The site on this bacterial DUF1858 domain-containing protein mixes charged side chains, nonpolar groups and exposed backbone across helices and loops. A binder, here a nanobody, must cover the nonpolar parts while compensating polar groups for the water they lose. All structures and binding effects that follow come from computation, not measurement.

Target: MKLPITGDTLIEDVVRAYPKSVSVFLEFGIRAIVCGDVIWGTIKDEAERVGADLEKLLEALNKLTEERQIPTI

Starting nanobody: QVQLQESGGGLVQPGGSLTLSCAASGYTFSDYAHGWFRQAPGKENEGVAAISPGGKYTTYADSVKGRFTISRDNAKDTVYLRMNSLKPEDTAIYYCASLRGFTRKASAADYWGQGTQVTVSS

Co-folded model of the target and the binder:
């Protein structure tokens, strides 16, 4: 999956790569899994739909990618 | 029936402290983000602080960072705003709101309280 996570990134791709992102989405008012399926669409579109702060959401999601990476060099 | 009721406002001297409370009923409190908003005469509504449904994330207006702390108690369906080092500029009516998403934007509010007056004057 391409990093960094942006507003154009698909929610499905983030959830698949970083399962802990489901709880982050929920804290922003976004239910990423409904009836056992990951919802469709981009992070930007879903944040707009619920009125969540997109910049703060992207900051929180990108911190997940940092917690599991080993620094190169 | 949804209710949000603020309390804890009042008159305080500069440098003083107040803690506002907002008691919620009539909805699933733990499913919602909540925020504090304020409006002073002649000024626009300002989103002061917001807290995520589980309390993991908080955000503050630059004007209050380091002085104000938002918290919540989901067992009591209550959100708090602890205000320290109060300044005359903090004088306003403070409103609690239930938010669909975690933001300081008033447009995300579904439910509002009636407001509580905070006056900071010598």
């Amino acid at each position: 999956m391409k990093l960094p996570i942006t507003g154009d990134t698909l929610i499905e791709d983030v959830v698949r790569a970083y399962p802990k992102s489901v709880s982050v989405f929920l804290e922003f008012g976004i239910r990423a899994i409904v009836c056992g399926d990951v919802i469709w669409g981009t992070i930007k579109d879903e944040a707009e739909r619920v009125g969540a702060d997109l910049e703060k959401l992207l900051e929180a999601l990108n911190k997940l990618t940092e917690e599991r990476q080993i620094p190169t060099i | 029936q949804v209710q949000l009721q603020e309390s804890g406002g009042g008159l305080v001297q500069p440098g003083g402290s107040l803690t506002l409370s907002c008691a919620a009923s009539g909805y699933t409190f733990s499913d919602y983000a909540h925020g504090w908003f304020r409006q002073a005469p002649g000024k626009e509504n300002e989103g002061v602080a917001a807290i995520s449904p589980g309390g993991k994330y908080t955000t503050y207006a630059d004007s209050v960072k380091g002085r104000f702390t938002i918290s919540r108690d989901n067992a009591k369906d209550t959100v708090y705003l602890r205000m320290n080092s109060l300044k005359p500029e903090d004088t306003a009516i403070y409103y609690c709101a239930s938010l669909r998403g975690f933001t300081r934007k008033a447009s995300a509010a579904d439910y509002w309280g009636q407001g509580t007056q905070v006056t900071v004057s010598s």

Numbering is sequential along each chain, and residues are the nanobody's unless assigned to the target. Each variant is built on and compared with the reference, the best design so far.

## Variant 1

Gly54, in CDR2, hydrogen-bonds through its backbone to target Glu27. Does binding go up, go down or stay flat after G54S?

Prediction: Up. Ser54 keeps the backbone bond and adds one from its side chain, while Lys56 loses its hold on target Glu27. A hydroxyl suits a carboxylate, which may explain the gain. G54S joins the reference.

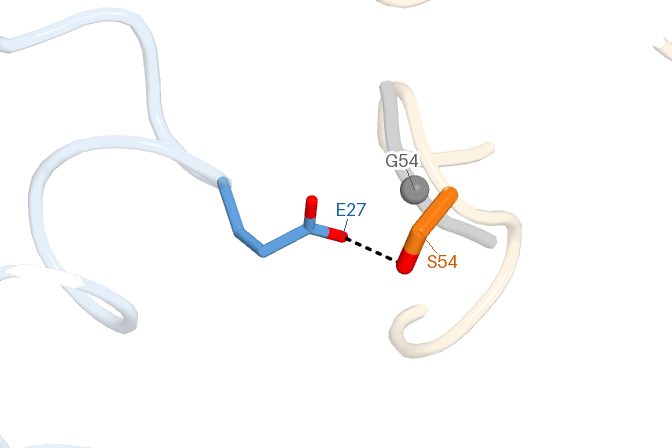
G54S beside target Glu27, with the old side chain gray, the new one orange and target residues blue. In every panel, a dashed line is a polar contact in that particular model; the text follows the consensus of the predictions, so the two can differ.

## Variant 2

Lys56, in CDR2, now only grazes target Glu27. Does K56S favour or disfavour binding?

Prediction: It does neither. Serine is just as marginal a contact, suggesting that the positive charge contributes little here. Lys56 stays.

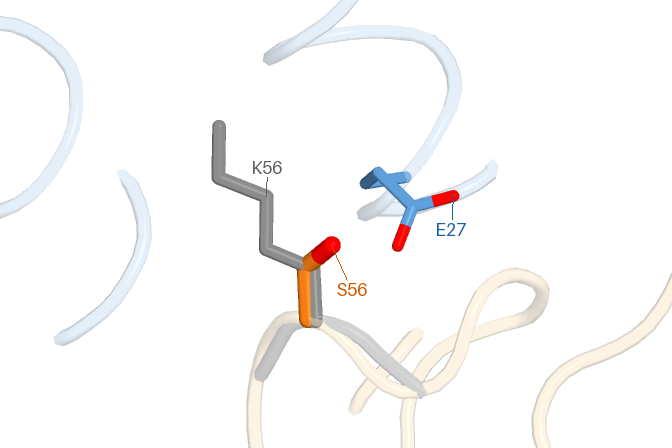
K56S near target Glu27.

## Variant 3

Ser52, in CDR2, rests against target Glu27 and hydrogen-bonds to it. True or false: with S52R, the nanobody binds less well than the reference?

Prediction: True, far less well. No reliable pose emerges. Arginine complements glutamate in charge, but probably cannot fit where serine sits.

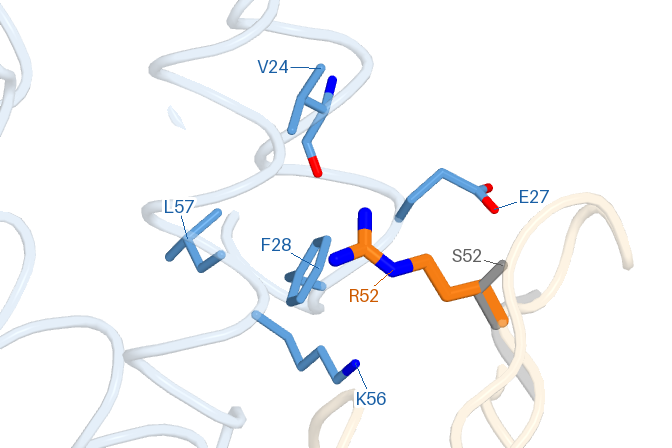
S52R overlaid on the reference pose, with target Val24, Glu27 and Phe28.

## Variant 4

Tyr57, in CDR2, lies against target Glu27, Phe28 and Ala60. Does Y57S improve binding?

Prediction: No, it makes binding much worse, and the pose becomes uncertain. Serine presumably cannot replace the ring's broad cover of this helical surface.

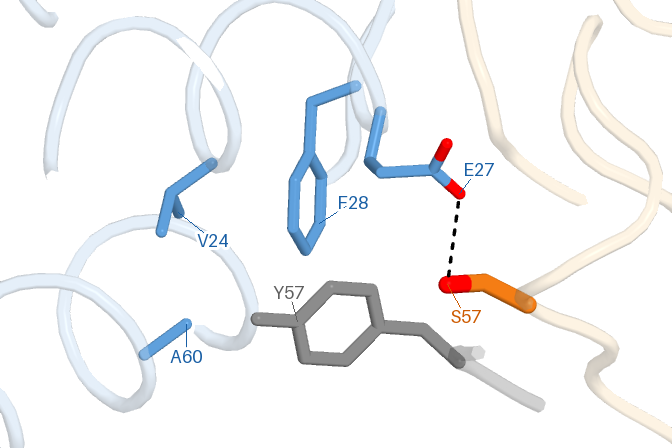
Y57S with target Glu27, Phe28 and Ala60.

## Variant 5

Ser52 offers its hydroxyl to target Glu27. Would S52T, which adds a methyl group, damage the interface?

Prediction: Yes, binding likely suffers badly. Threonine retains both the hydrogen bond and the packing, so the contacts do not explain the loss. Its branched shape may strain the loop.

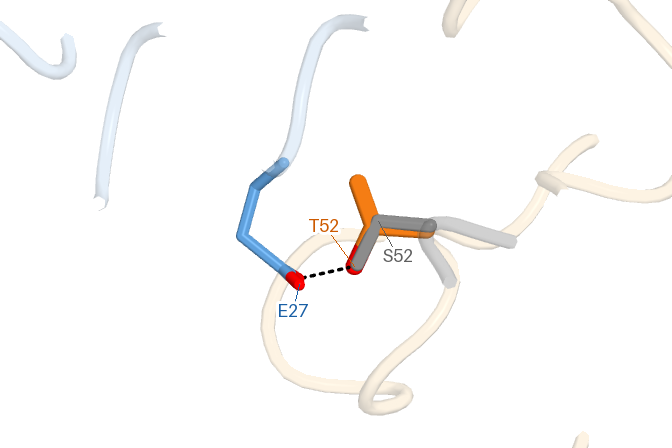
S52T beside target Glu27.

## Variant 6

Ala108, in CDR3, touches Gly51 in a target loop. Is binding up, down or flat after A108Y?

Prediction: Sharply down. Tyrosine reaches target Val50 and Gly51 and hydrogen-bonds to the backbone of target Glu48. Arg100 gains contact with target Val50, while Thr103 bonds to the backbone of target Gly51 but leaves target Ala52. The ring may displace CDR3; added contacts need not mean a better fit.

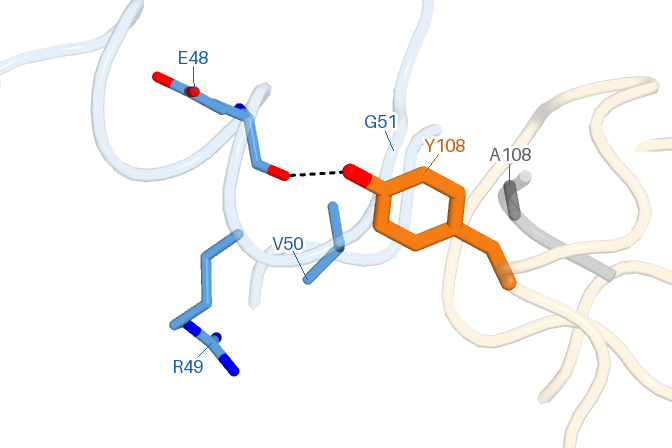
A108Y with target Glu48, Val50 and Gly51.

## Variant 7

Ala108 meets target Gly51 with only a methyl side chain. Is A108P favourable or unfavourable for binding?

Prediction: Strongly unfavourable, with no dependable pose. Proline restricts the backbone and removes its amide hydrogen, so it too may disturb the shape of CDR3.

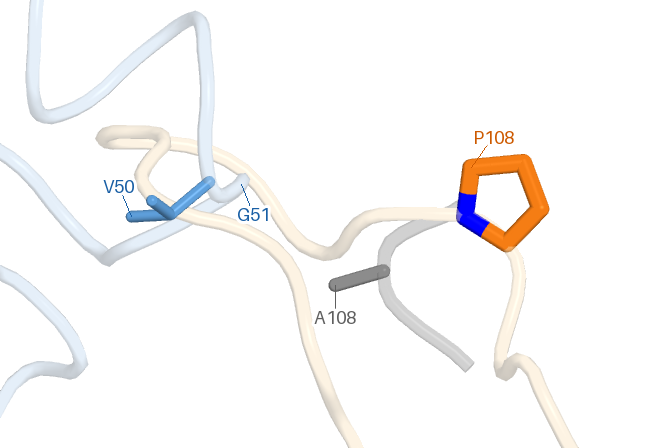
A108P overlaid on the reference pose, with target Val50 and Gly51.

## Variant 8

Pro53 in CDR2 touches target Glu27. In CDR3, Arg100 skims target Phe28, Gly29 and Val50, while Phe102 lies on target Phe28 and forms backbone-to-backbone hydrogen bonds with it and target Asp53. Is it true that P53H+R100M+F102R weakens binding?

Prediction: True, and greatly. The nanobody finds no convincing placement. Losing the aromatic contact is a plausible cause, but the mutations cannot be separated.

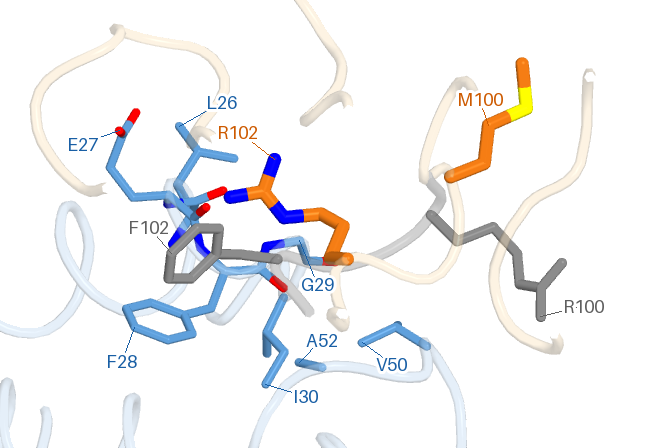
F102R and R100M overlaid on the reference pose, with target Phe28, Gly29 and Val50.

## Variant 9

Ser52 and Ser54 hydrogen-bond to target Glu27, and Phe102 covers target Phe28. Does S52L+S54R+F102I improve binding?

Prediction: No, binding is far worse and the pose is unresolved. The hydroxyls and the aromatic ring go together, so no single loss can be blamed.

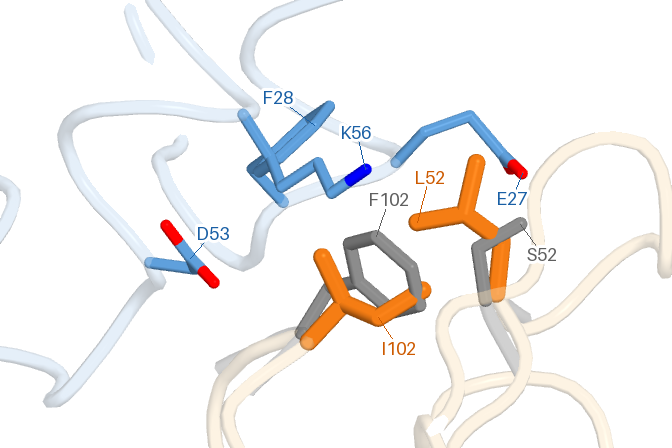
F102I and S52L overlaid on the reference pose, with target Glu27, Phe28 and Asp53.

## Variant 10

Gly101, in CDR3, hydrogen-bonds backbone to backbone with target Val50. Would G101Y harm the interface?

Prediction: Yes, binding likely suffers severely, and no trustworthy pose remains. Such a close approach between backbones probably leaves no room for a ring.

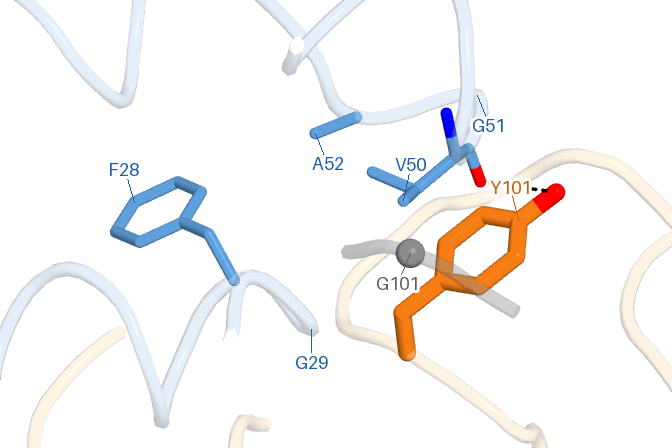
G101Y with target Val50, Gly51 and Ala52.

## Variant 11

Pro53 leans on target Glu27. Which way does P53L move binding: up, down or neither?

Prediction: Up. Leu53 contacts target Leu26 and Glu27 and forms a backbone-to-backbone hydrogen bond with the latter. Asp31 in CDR1 gains a salt bridge to target Arg31, and Lys56 again touches target Glu27. Leucine likely helps by supplying nonpolar surface and the amide hydrogen that proline lacks. P53L is carried forward.

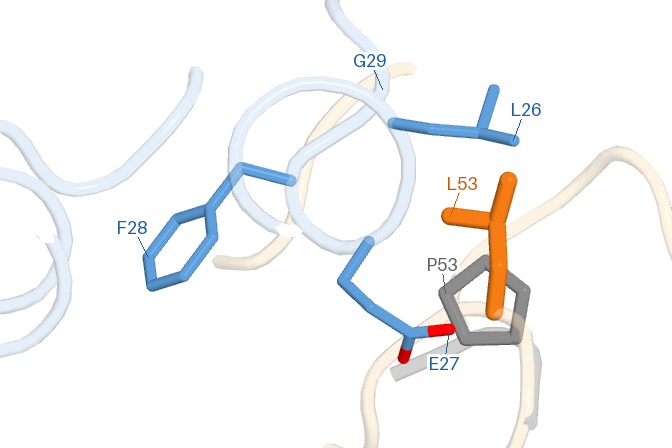
P53L with target Leu26, Glu27 and Gly29.

## Variant 12

Ser54 bonds to target Glu27, its neighbour Gly55 hardly reaches that residue, and Gly101 pairs with the backbone of target Val50. Does S54G+G55D+G101S favour or disfavour binding?

Prediction: It disfavours binding. Position 54 loses its side-chain bond, and Asp55 stays peripheral. Ser101 bonds to the backbone of target Val50, Gly51 and Ala52, replacing glycine's backbone pairing. Leu53 shifts from target Leu26 to Gly29, Thr103 leaves target Ala52, and the Asp31 salt bridge disappears. These losses may outweigh the new bonds, though no mutation is isolated.

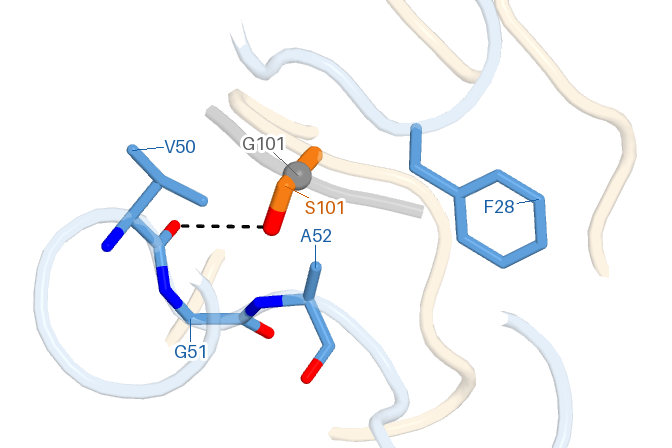
G101S with target Val50, Gly51 and Ala52.

## Variant 13

Ser52 and Leu53 both hydrogen-bond to target Glu27, Leu53 also covers target Leu26, and Arg100 sits at the interface's edge. True or false: S52Q+L53E+R100M leaves binding weaker?

Prediction: True, much weaker, with no credible pose. Crowding at 52 or a negative charge near target Glu27 could each contribute.

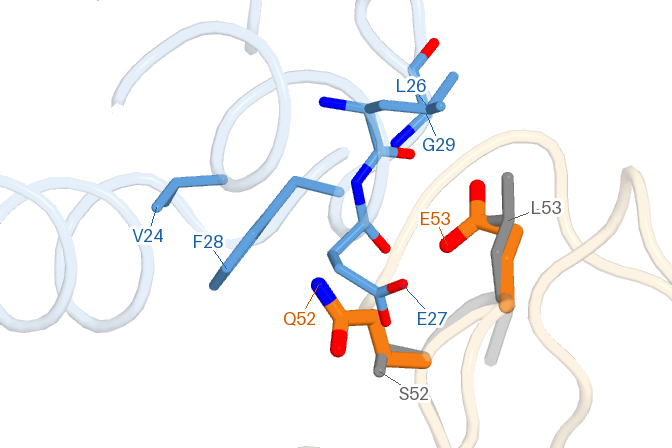
L53E and S52Q overlaid on the reference pose, with target Leu26, Glu27 and Gly29.

## Variant 14

His34, in CDR1, has no lasting target contact, while Ser54 bonds to target Glu27 and Lys56 rests against it. Does H34Q+S54K+K56S improve binding?

Prediction: Yes. Lys54 keeps the backbone bond and lies along target Glu27, which Ser56 now hydrogen-bonds through both backbone and side chain. Leu53 also reaches target Gly29; Gln34 makes no steady contact. K56S alone was neutral earlier, so the gain may depend on its new neighbours, but credit belongs to the set. All three mutations enter the reference.

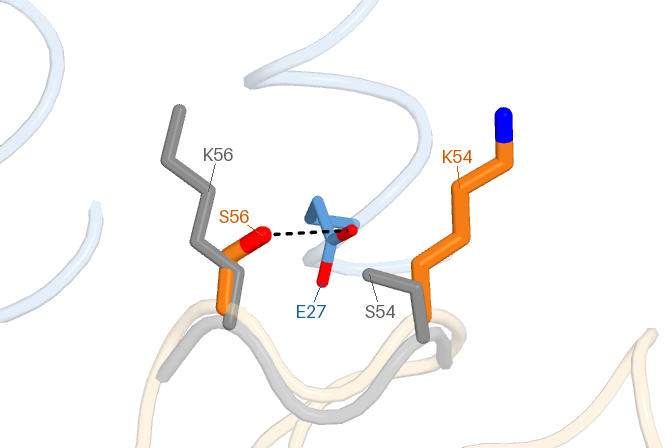
S54K and K56S around target Glu27.

## Variant 15

Ser52 still hydrogen-bonds to target Glu27. Would S52D damage this interface?

Prediction: Yes, binding likely falls steeply, and the pose cannot be trusted. Aspartate probably repels the glutamate. Since arginine and threonine also fare badly, both serine's size and its hydroxyl may matter.

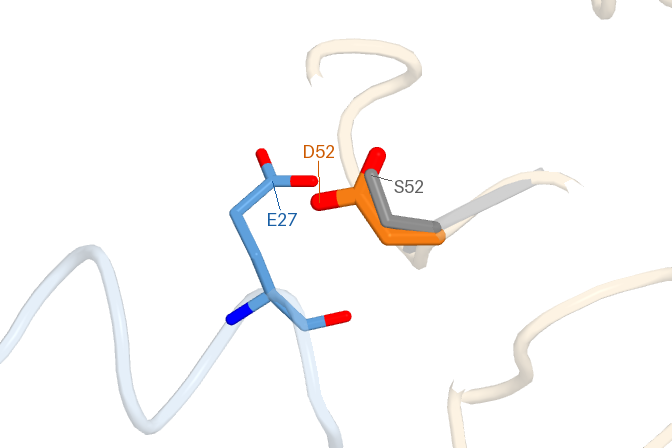
S52D overlaid on the reference pose, with target Glu27.

## Variant 16

Tyr57 and Phe102 both contact target Phe28, and Thr103 in CDR3 lies along target Gly51, Ala52 and Asp53. Is binding up, down or flat after Y57N+F102V+T103E?

Prediction: Far down, with no settled pose. Both rings vanish and a carboxylate arrives near target Asp53. The result agrees with Y57S but does not apportion the damage.

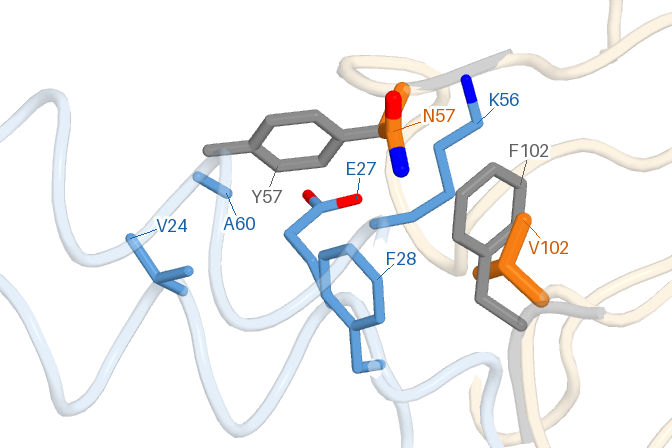
F102V and Y57N overlaid on the reference pose, with target Glu27, Phe28 and Ala60.

## What the target wants

The best design is variant 14, carrying H34Q+P53L+S54K+K56S relative to the start. It is predicted to bind far better than the starting nanobody, with a confidently modelled interface.

Final nanobody: QVQLQESGGGLVQPGGSLTLSCAASGYTFSDYAQGWFRQAPGKENEGVAAISLKGSYTTYADSVKGRFTISRDNAKDTVYLRMNSLKPEDTAIYYCASLRGFTRKASAADYWGQGTQVTVSS

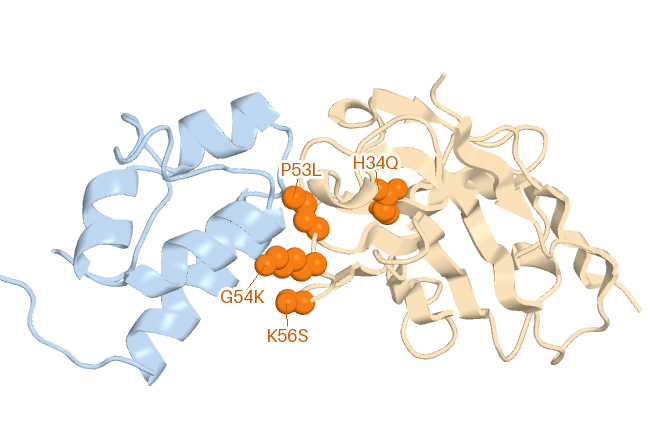
The final complex, with the target pale blue, the nanobody pale orange and side chains that differ from the start as orange spheres.

The predictions favour a CDR2 that surrounds target Glu27 with hydrogen bonds: serine at 52, leucine with its free backbone amide at 53, and Lys54 with Ser56, a pair supported only alongside Gln34. Asp31 adds a modelled salt bridge to target Arg31.

Target Phe28 appears to want aromatic cover from Tyr57 and Phe102, although Phe102 is only ever changed alongside other residues. Along the target's Val50 to Asp53 stretch, the predictions favour compact residues, Gly101, Thr103 and Ala108, with the backbone bonds of Gly101 and Phe102 intact.

They argue against enlarging or charging Ser52, shrinking Tyr57, putting a bulky ring at 101 or 108, and placing proline at 108.